# Shaping a minibinder against a YggT family protein

The target, a YggT family protein from Bacillales: MGSTILQFGQYIFDVYYWLILIAIFGSWFPQFQSSKVGVWVYKLVEPYLNLFRRFIPPLGAIDFSPIIALFAFRFLRGFALEGLRQSLNMIGA

The starting binder, a 67-residue miniprotein: QFDFFSAEDEAKFFKRLMKRFKKIAKRAGGKNAPEAQMYMTFVVVNALEGDEEAVEEYLEKLAEKLQ

Co-folded model of the target and the binder:
């Protein structure tokens, strides 16, 4: 039963990772940005990206915030899933 | 999953990658910023998949194309 919860957690993080990519690449397509799907994608992803925009000023014309957010998400995913795994192990799941 | 290398190795690689991105960003200026950001995103995606050879390939193409 513990492995099922861990797999679900992995799935949730993987879905959000793809949402981040869709938002980054979608920003080049105005039709996507104004679409119903695009608006929802940005609503889900902007809170996370905005955290990084507050701390990472652009270098010239290039915004490094999404790039750093992608790397940070990998570490966040690993940390969160390892914590979940350890918690499940503690309760004998 | 995706646990191909240690966190220390990932952080070291990320530091090297950001250094190269910073150099490229200085050369890109405003004209090439959208294209440079696109290639940098592709580099990061390939780095997260553990494909270091693809990362180096995209970095070379980006540097060549911009200067």
């Amino acid at each position: 039963m513990g492995s099922t919860i861990l797999q679900f957690g992995q799935y949730i993080f993987d879905v959000y990772y793809w949402l981040i990519l869709i938002a980054i690449f979608g920003s080049w397509f105005p039709q996507f940005q104004s679409s119903k799907v695009g608006v929802w994608v940005y609503k889900l992803v902007e809170p996370y990206l905005n955290l990084f925009r507050r701390f990472i000023p652009p270098l010239g014309a290039i915004d490094f915030s999404p790039i750093i957010a992608l790397f940070a998400f990998r570490f966040l995913r690993g940390f969160a899933l390892e914590g979940l795994r350890q918690s499940l192990n503690m309760i004998g799941a | 999953q995706f646990d191909f290398f240690s966190a220390e190795d990932e952080a070291k690689f990320f530091k090297r990658l950001m250094k190269r991105f910073k150099k490229i960003a200085k050369r890109a200026g405003g004209k090439n910023a959208p294209e440079a950001q696109m290639y940098m995103t592709f580099v990061v995606v390939n780095a997260l998949e553990g494909d270091e050879e693809a990362v180096e390939e995209y970095l070379e193409k980006l540097a060549e194309k911009l200067q």

The site is largely hydrophobic. Target helices supply Y17, L21, I24, F25, W28, F64, P66, I67, I68, L70, F71, R74, F75 and F79, while L59, A61, I62 and D63 lie in loops. Every structure and binding effect described here is computed, not measured. Each mutant is built on and compared with the working design, the best one so far.

## The first helix and the N-terminus

Does F21L, in the binder's first helix, impair predicted binding? No; it is left about the same. The model cannot place the binder reliably with either side chain, so there are no contacts to compare.

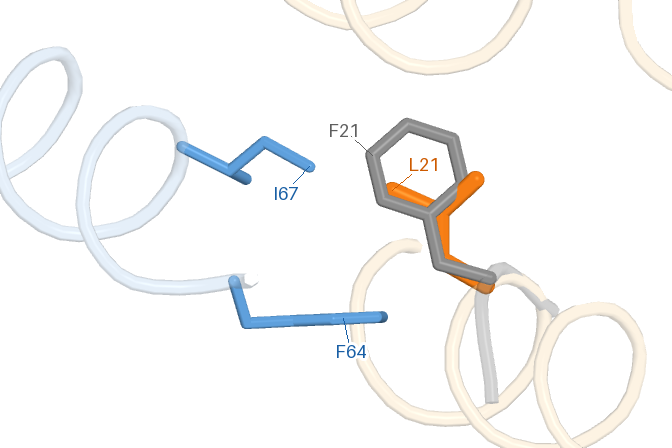
Binder F21L near target F64 and I67, with the old side chain gray, the new one orange and target residues blue. Only one of the repeated predictions is pictured each time, with dashes for its possible hydrogen bonds; the text counts only contacts that most of the models share.

Does A7P improve predicted binding? No, it is roughly neutral. Proline restricts the backbone near the start of the first helix, but the binder's placement stays uncertain.

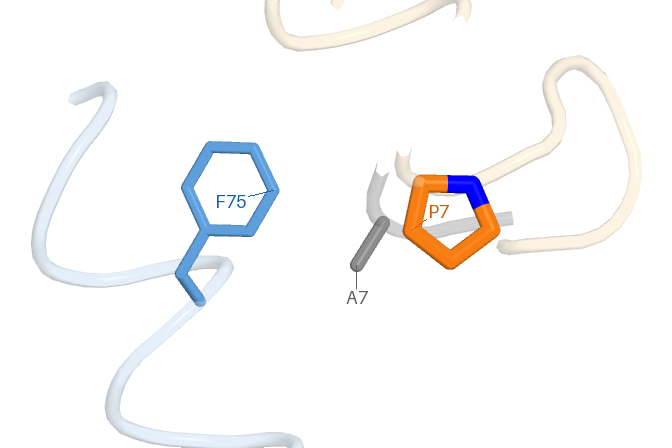
Binder A7P with target F75.

Is F2L predicted to be an improvement on the working design? No, the two are roughly equal. Neither phenylalanine nor leucine in this N-terminal loop gives a dependable complex, and the starting sequence stays.

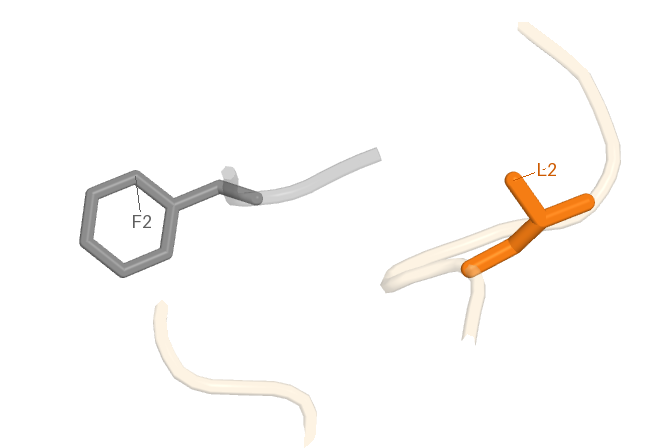
Binder F2L, with the old binder laid onto the new pose and no target residue close enough to draw.

## Both helices and the target's aromatic residues

Does Q1S/L48I weaken predicted binding? No, it strengthens it, and a credible pose appears. Binder I48, in the second helix, packs against target Y17, F71 and R74, while S1 makes no lasting contact. That suggests isoleucine matters more, but neither replacement is tested alone. This becomes the working design.

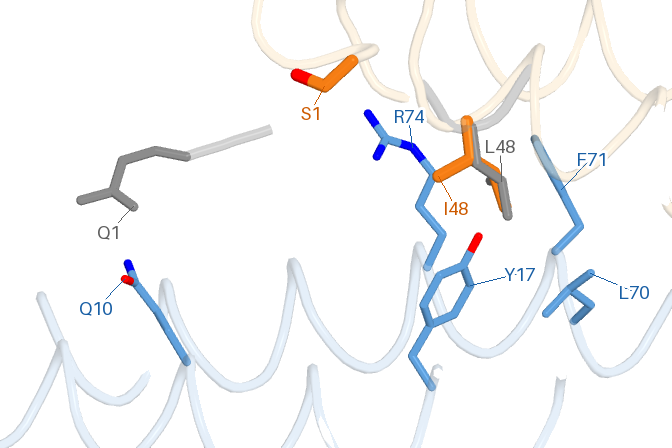
Binder Q1S/L48I with target Y17, L70, F71 and R74.

Does F14L/M38N impair predicted binding? Yes, and the pose becomes uncertain. In the working design, binder F14 rests on target I68 and F71, and M38 on target W28. Leucine is smaller and asparagine is polar, so either could cost hydrophobic packing. Both are dropped.

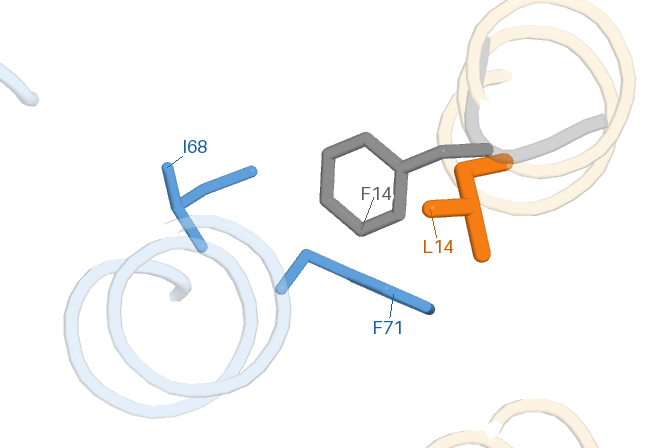
Binder F14L with target I68 and F71.

Does F2M/E10L/T41I improve predicted binding? Yes, and all three are kept. Binder L10 gives up glutamate's salt bridge to target R74 and packs against R74 and F75. I41 lies on target I24 and F25, as threonine did, but without a hydroxyl. M2 loses phenylalanine's contacts with target F71 and R74, while binder L17 gains target F71 and I48 gains target L70. A more hydrophobic helical face may explain the gain, though no single replacement can be credited.

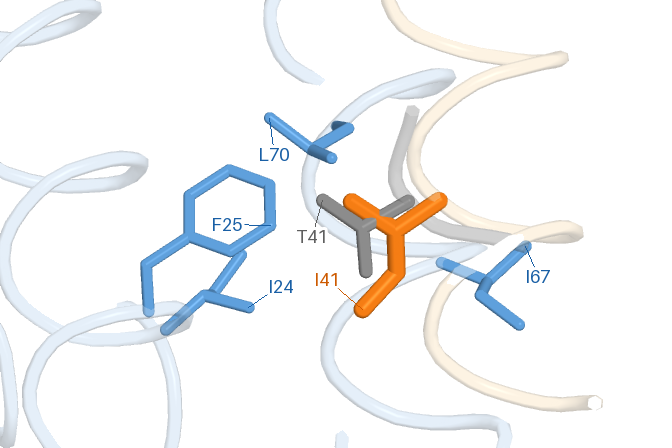
Binder T41I with target I24, F25, I67 and L70.

## Around the target's loop

Is M18F/F21Y predicted to be an improvement? No, it is a large step backward, with no reliable pose. In the working design's first helix, M18 fits against target F64, I67 and I68, and F21 against F64 and I67. A rigid ring at 18 or an added hydroxyl at 21 may fit this nonpolar patch poorly.

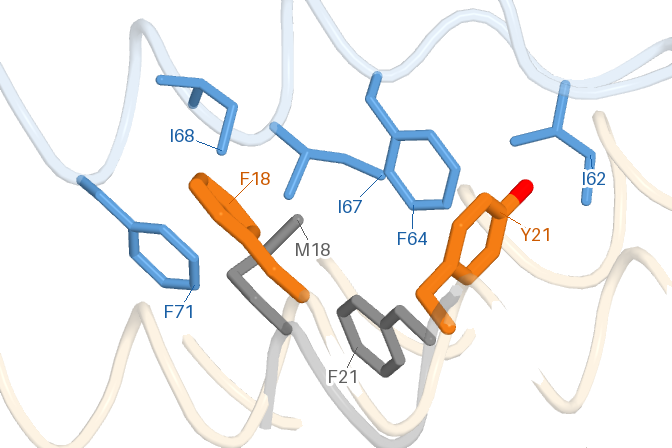
Binder M18F/F21Y laid onto the earlier design's pose, with target I62, F64, I67, I68 and F71.

Does A33G weaken predicted binding? Yes, severely, and the binder's placement becomes doubtful. Binder A33, early in the second helix, touches target A61. Glycine removes that methyl group and may also loosen the helix.

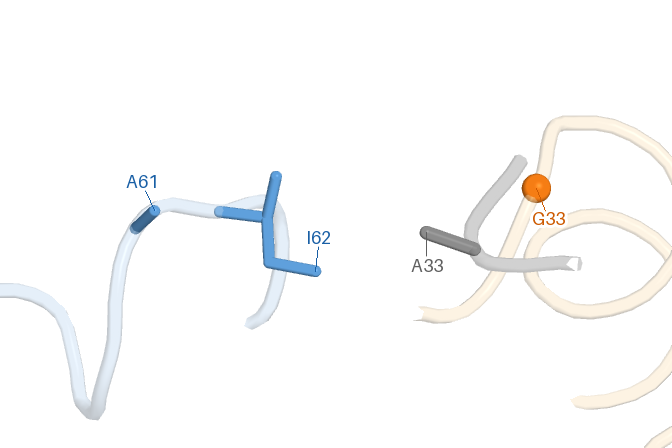
Binder A33G with target A61 and I62.

Does Q37N impair predicted binding? Yes, greatly, leaving no trustworthy pose. From the second helix, binder Q37 packs against target I62 and D63 and hydrogen-bonds to the D63 backbone. Asparagine keeps the amide but is one carbon shorter, probably too short to do the same.

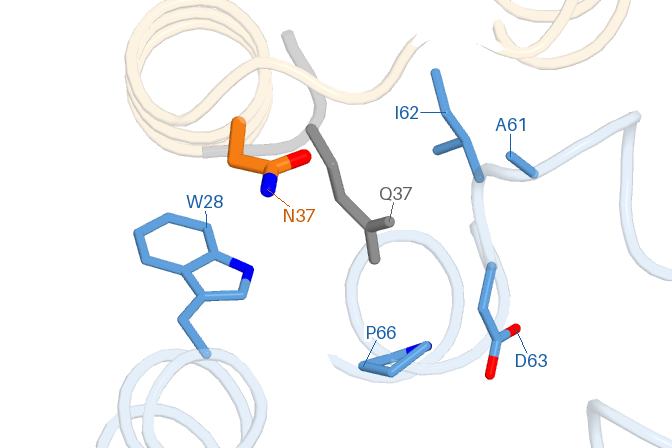
Binder Q37N with target A61, I62, D63 and P66.

Does A28V improve predicted binding? Yes, and it joins the working design. In the loop between the binder's helices, alanine only grazes target I62, and valine has no consistent target contact. The contacts do not explain this gain.

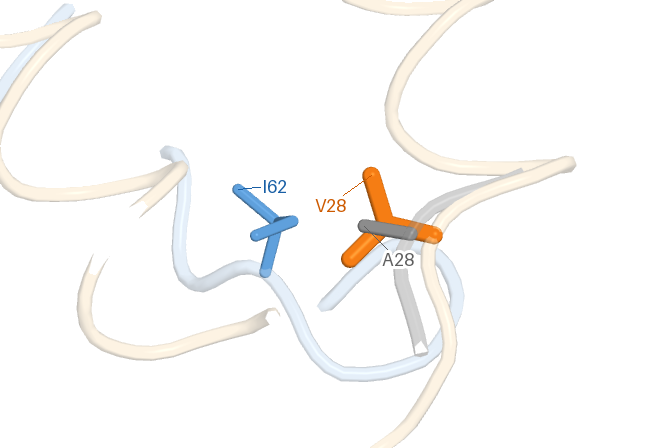
Binder A28V with target I62.

## The N-terminus and first helix revisited

Is S1D predicted to be an improvement? No, it is a step backward. Binder S1 has no stable contact, whereas aspartate forms a salt bridge with target R85 but also sits near target E82. Repulsion between the two acids may outweigh the new pairing, and serine stays.

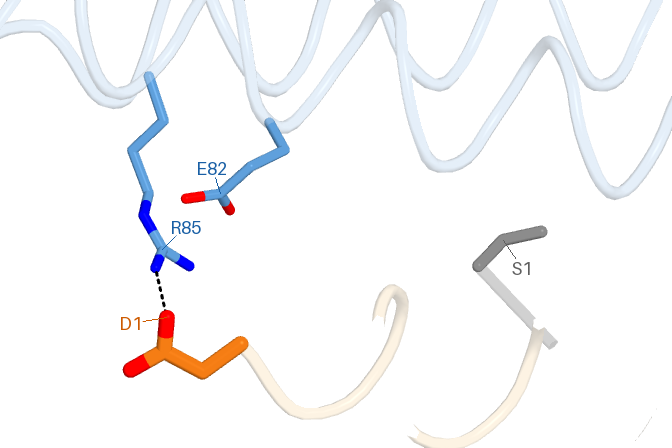
Binder S1D with target E82 and R85, the old binder laid onto the new pose.

Does F21L weaken predicted binding in the present working design? No, it strengthens it and is carried forward. Binder L21 keeps phenylalanine's contact with target F64 but loses I67. Meanwhile, binder V28 and Q37 pick up packing on target I62, and I41 on target P66. The smaller side chain may let its neighbors settle closer. Its earlier neutral result came in a binder with no defined pose, where such a benefit might not show.

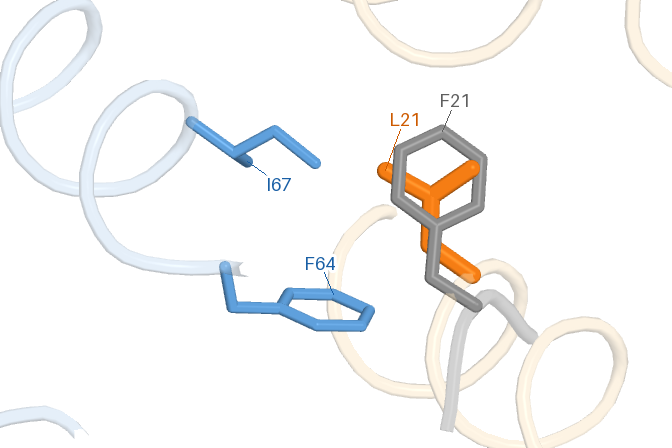
Binder F21L with target F64 and I67.

Does D9K impair predicted binding? No; it is left essentially intact. Neither side chain at this first-helix position holds a target contact, which probably explains why reversing the charge matters little. D9 stays.

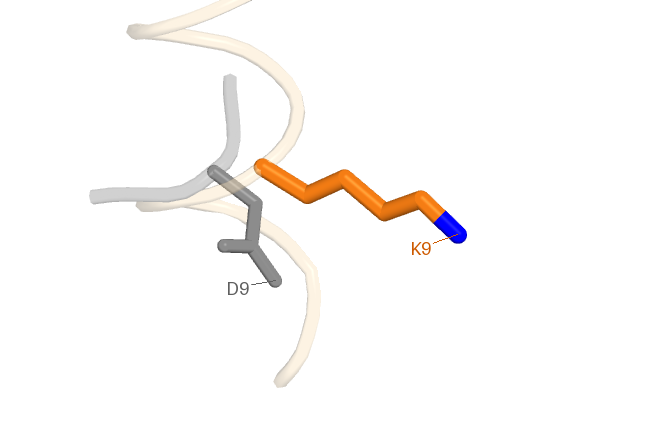
Binder D9K, with no target residue close enough to draw.

## Along the two helical faces

Does M40L/V45M/E49Y improve predicted binding? No, it makes it far worse, and the pose is no longer dependable. In the working design's second helix, M40 packs against target I62 and I67, V45 brushes target Y17 and L21, and E49 just reaches Y17. M40 has the firmest contacts to lose, but this mutant cannot separate the three effects.

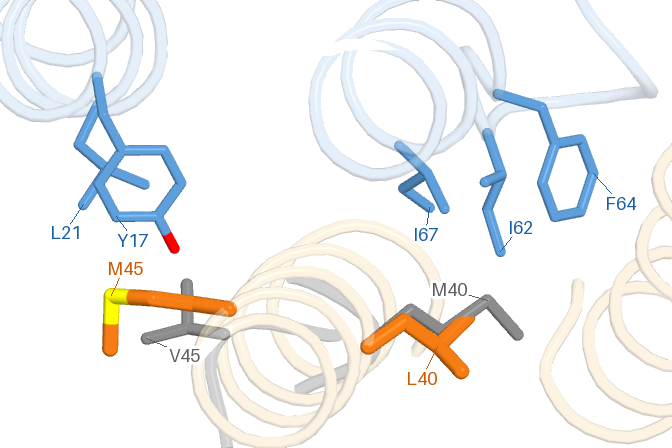
Binder M40L and V45M with target Y17, L21, I62, F64 and I67.

Is L17S/M40L predicted to be an improvement? No, it is a large step backward, again without a reliable pose. Binder L17 packs on target F71, a role that small, polar serine is unlikely to fill. Branched leucine may also fit against target I62 and I67 less well than flexible M40. Both M40L mutants fare badly, but each carries other replacements, so its role remains a suspicion.

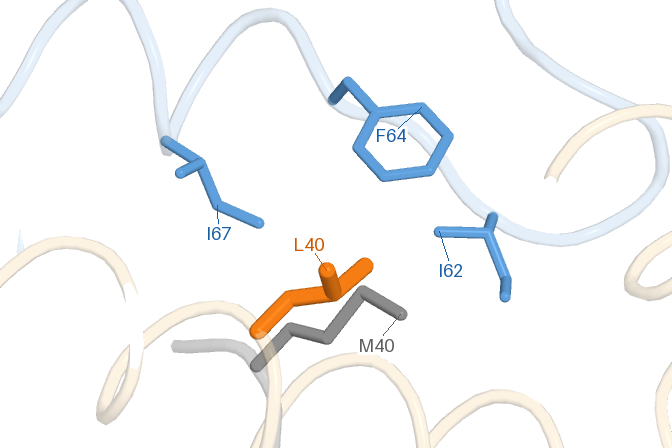
Binder M40L with target I62, F64 and I67.

Does A11N weaken predicted binding? Yes, it does. Binder A11, in the first helix, sits against target F75, while asparagine scarcely touches it. A larger, polar side chain seems a poor substitute for a methyl group beside this ring.

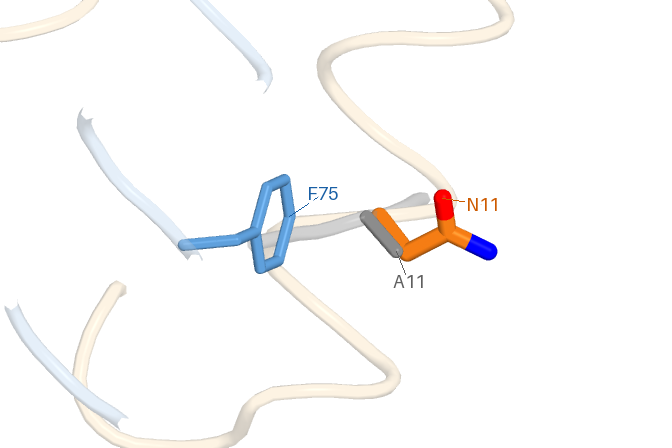
Binder A11N with target F75.

Does V45M alone impair predicted binding? No; it stays about the same. Binder V45 only skims target Y17 and L21, whereas methionine packs against target L21 and F25, with no clear benefit. V45 stays. The triple mutant's loss therefore more likely comes from M40L, E49Y or the combination.

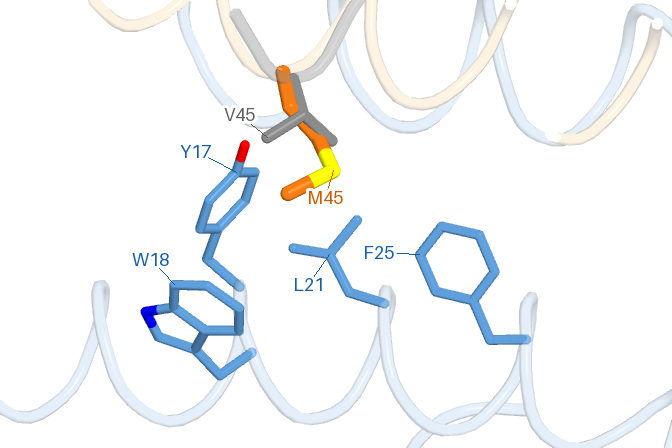
Binder V45M with target Y17, W18, L21 and F25.

Does A11D improve predicted binding? No, it makes it far worse. Like asparagine, aspartate turns the binder's packing on target F75 into a glancing contact. Its charge is probably costlier still to hold beside a nonpolar ring, which would explain the larger loss.

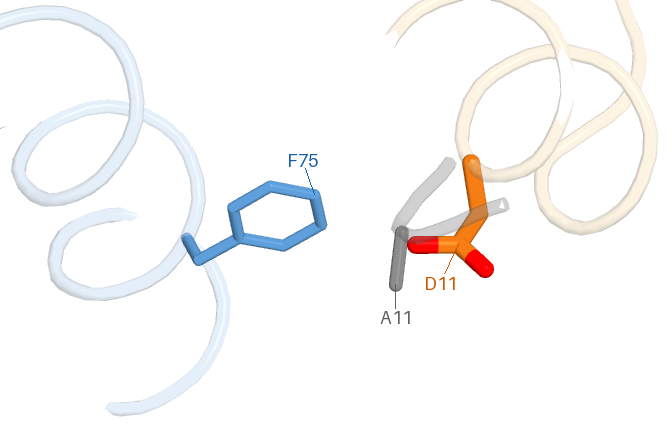
Binder A11D with target F75.

## What this target wants from a binder

The best design carries Q1S/F2M/E10L/F21L/A28V/T41I/L48I. It has a confidently modelled interface and is predicted to bind far better than the start.

Its sequence: SMDFFSAEDLAKFFKRLMKRLKKIAKRVGGKNAPEAQMYMIFVVVNAIEGDEEAVEEYLEKLAEKLQ

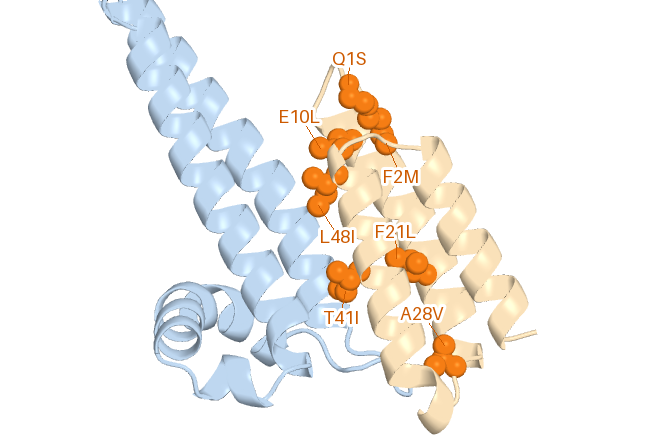
The final complex, with the target pale blue, the binder pale orange and side chains that differ from the start as orange spheres.

The predictions favor a broad hydrophobic face across both binder helices. In the first, A7 meets target F79, and L10, A11, F14 and L17 cover target F71, R74 and F75. Binder M18, L21, K22 and A25 surround target F64. Position 11 favors small, nonpolar alanine, and position 21 favors leucine over phenylalanine once the binder has a defined pose.

At the target's loop, the predictions favor valine at binder position 28, alanine at 33 and glutamine at 37, long enough to reach the backbone of target D63. Further along the second helix, binder M38 meets target W28, M40 meets I62 and I67, and I41, F42, V44 and I48 pack across target Y17, I24, F25, P66, I67, L70, F71 and R74. Several of these binder residues are changed only in groups or not at all, so their individual preferences are less certain.

The predictions disfavor asparagine or aspartate at binder position 11, shortening the side chain at 33 or 37, and aspartate at 1, where it approaches target E82. Grouped replacements also counsel caution with polar residues at 17, 21 and 38, leucine at 14 or 40, phenylalanine at 18 and tyrosine at 49. An added salt bridge or extra packing does not by itself guarantee better predicted binding.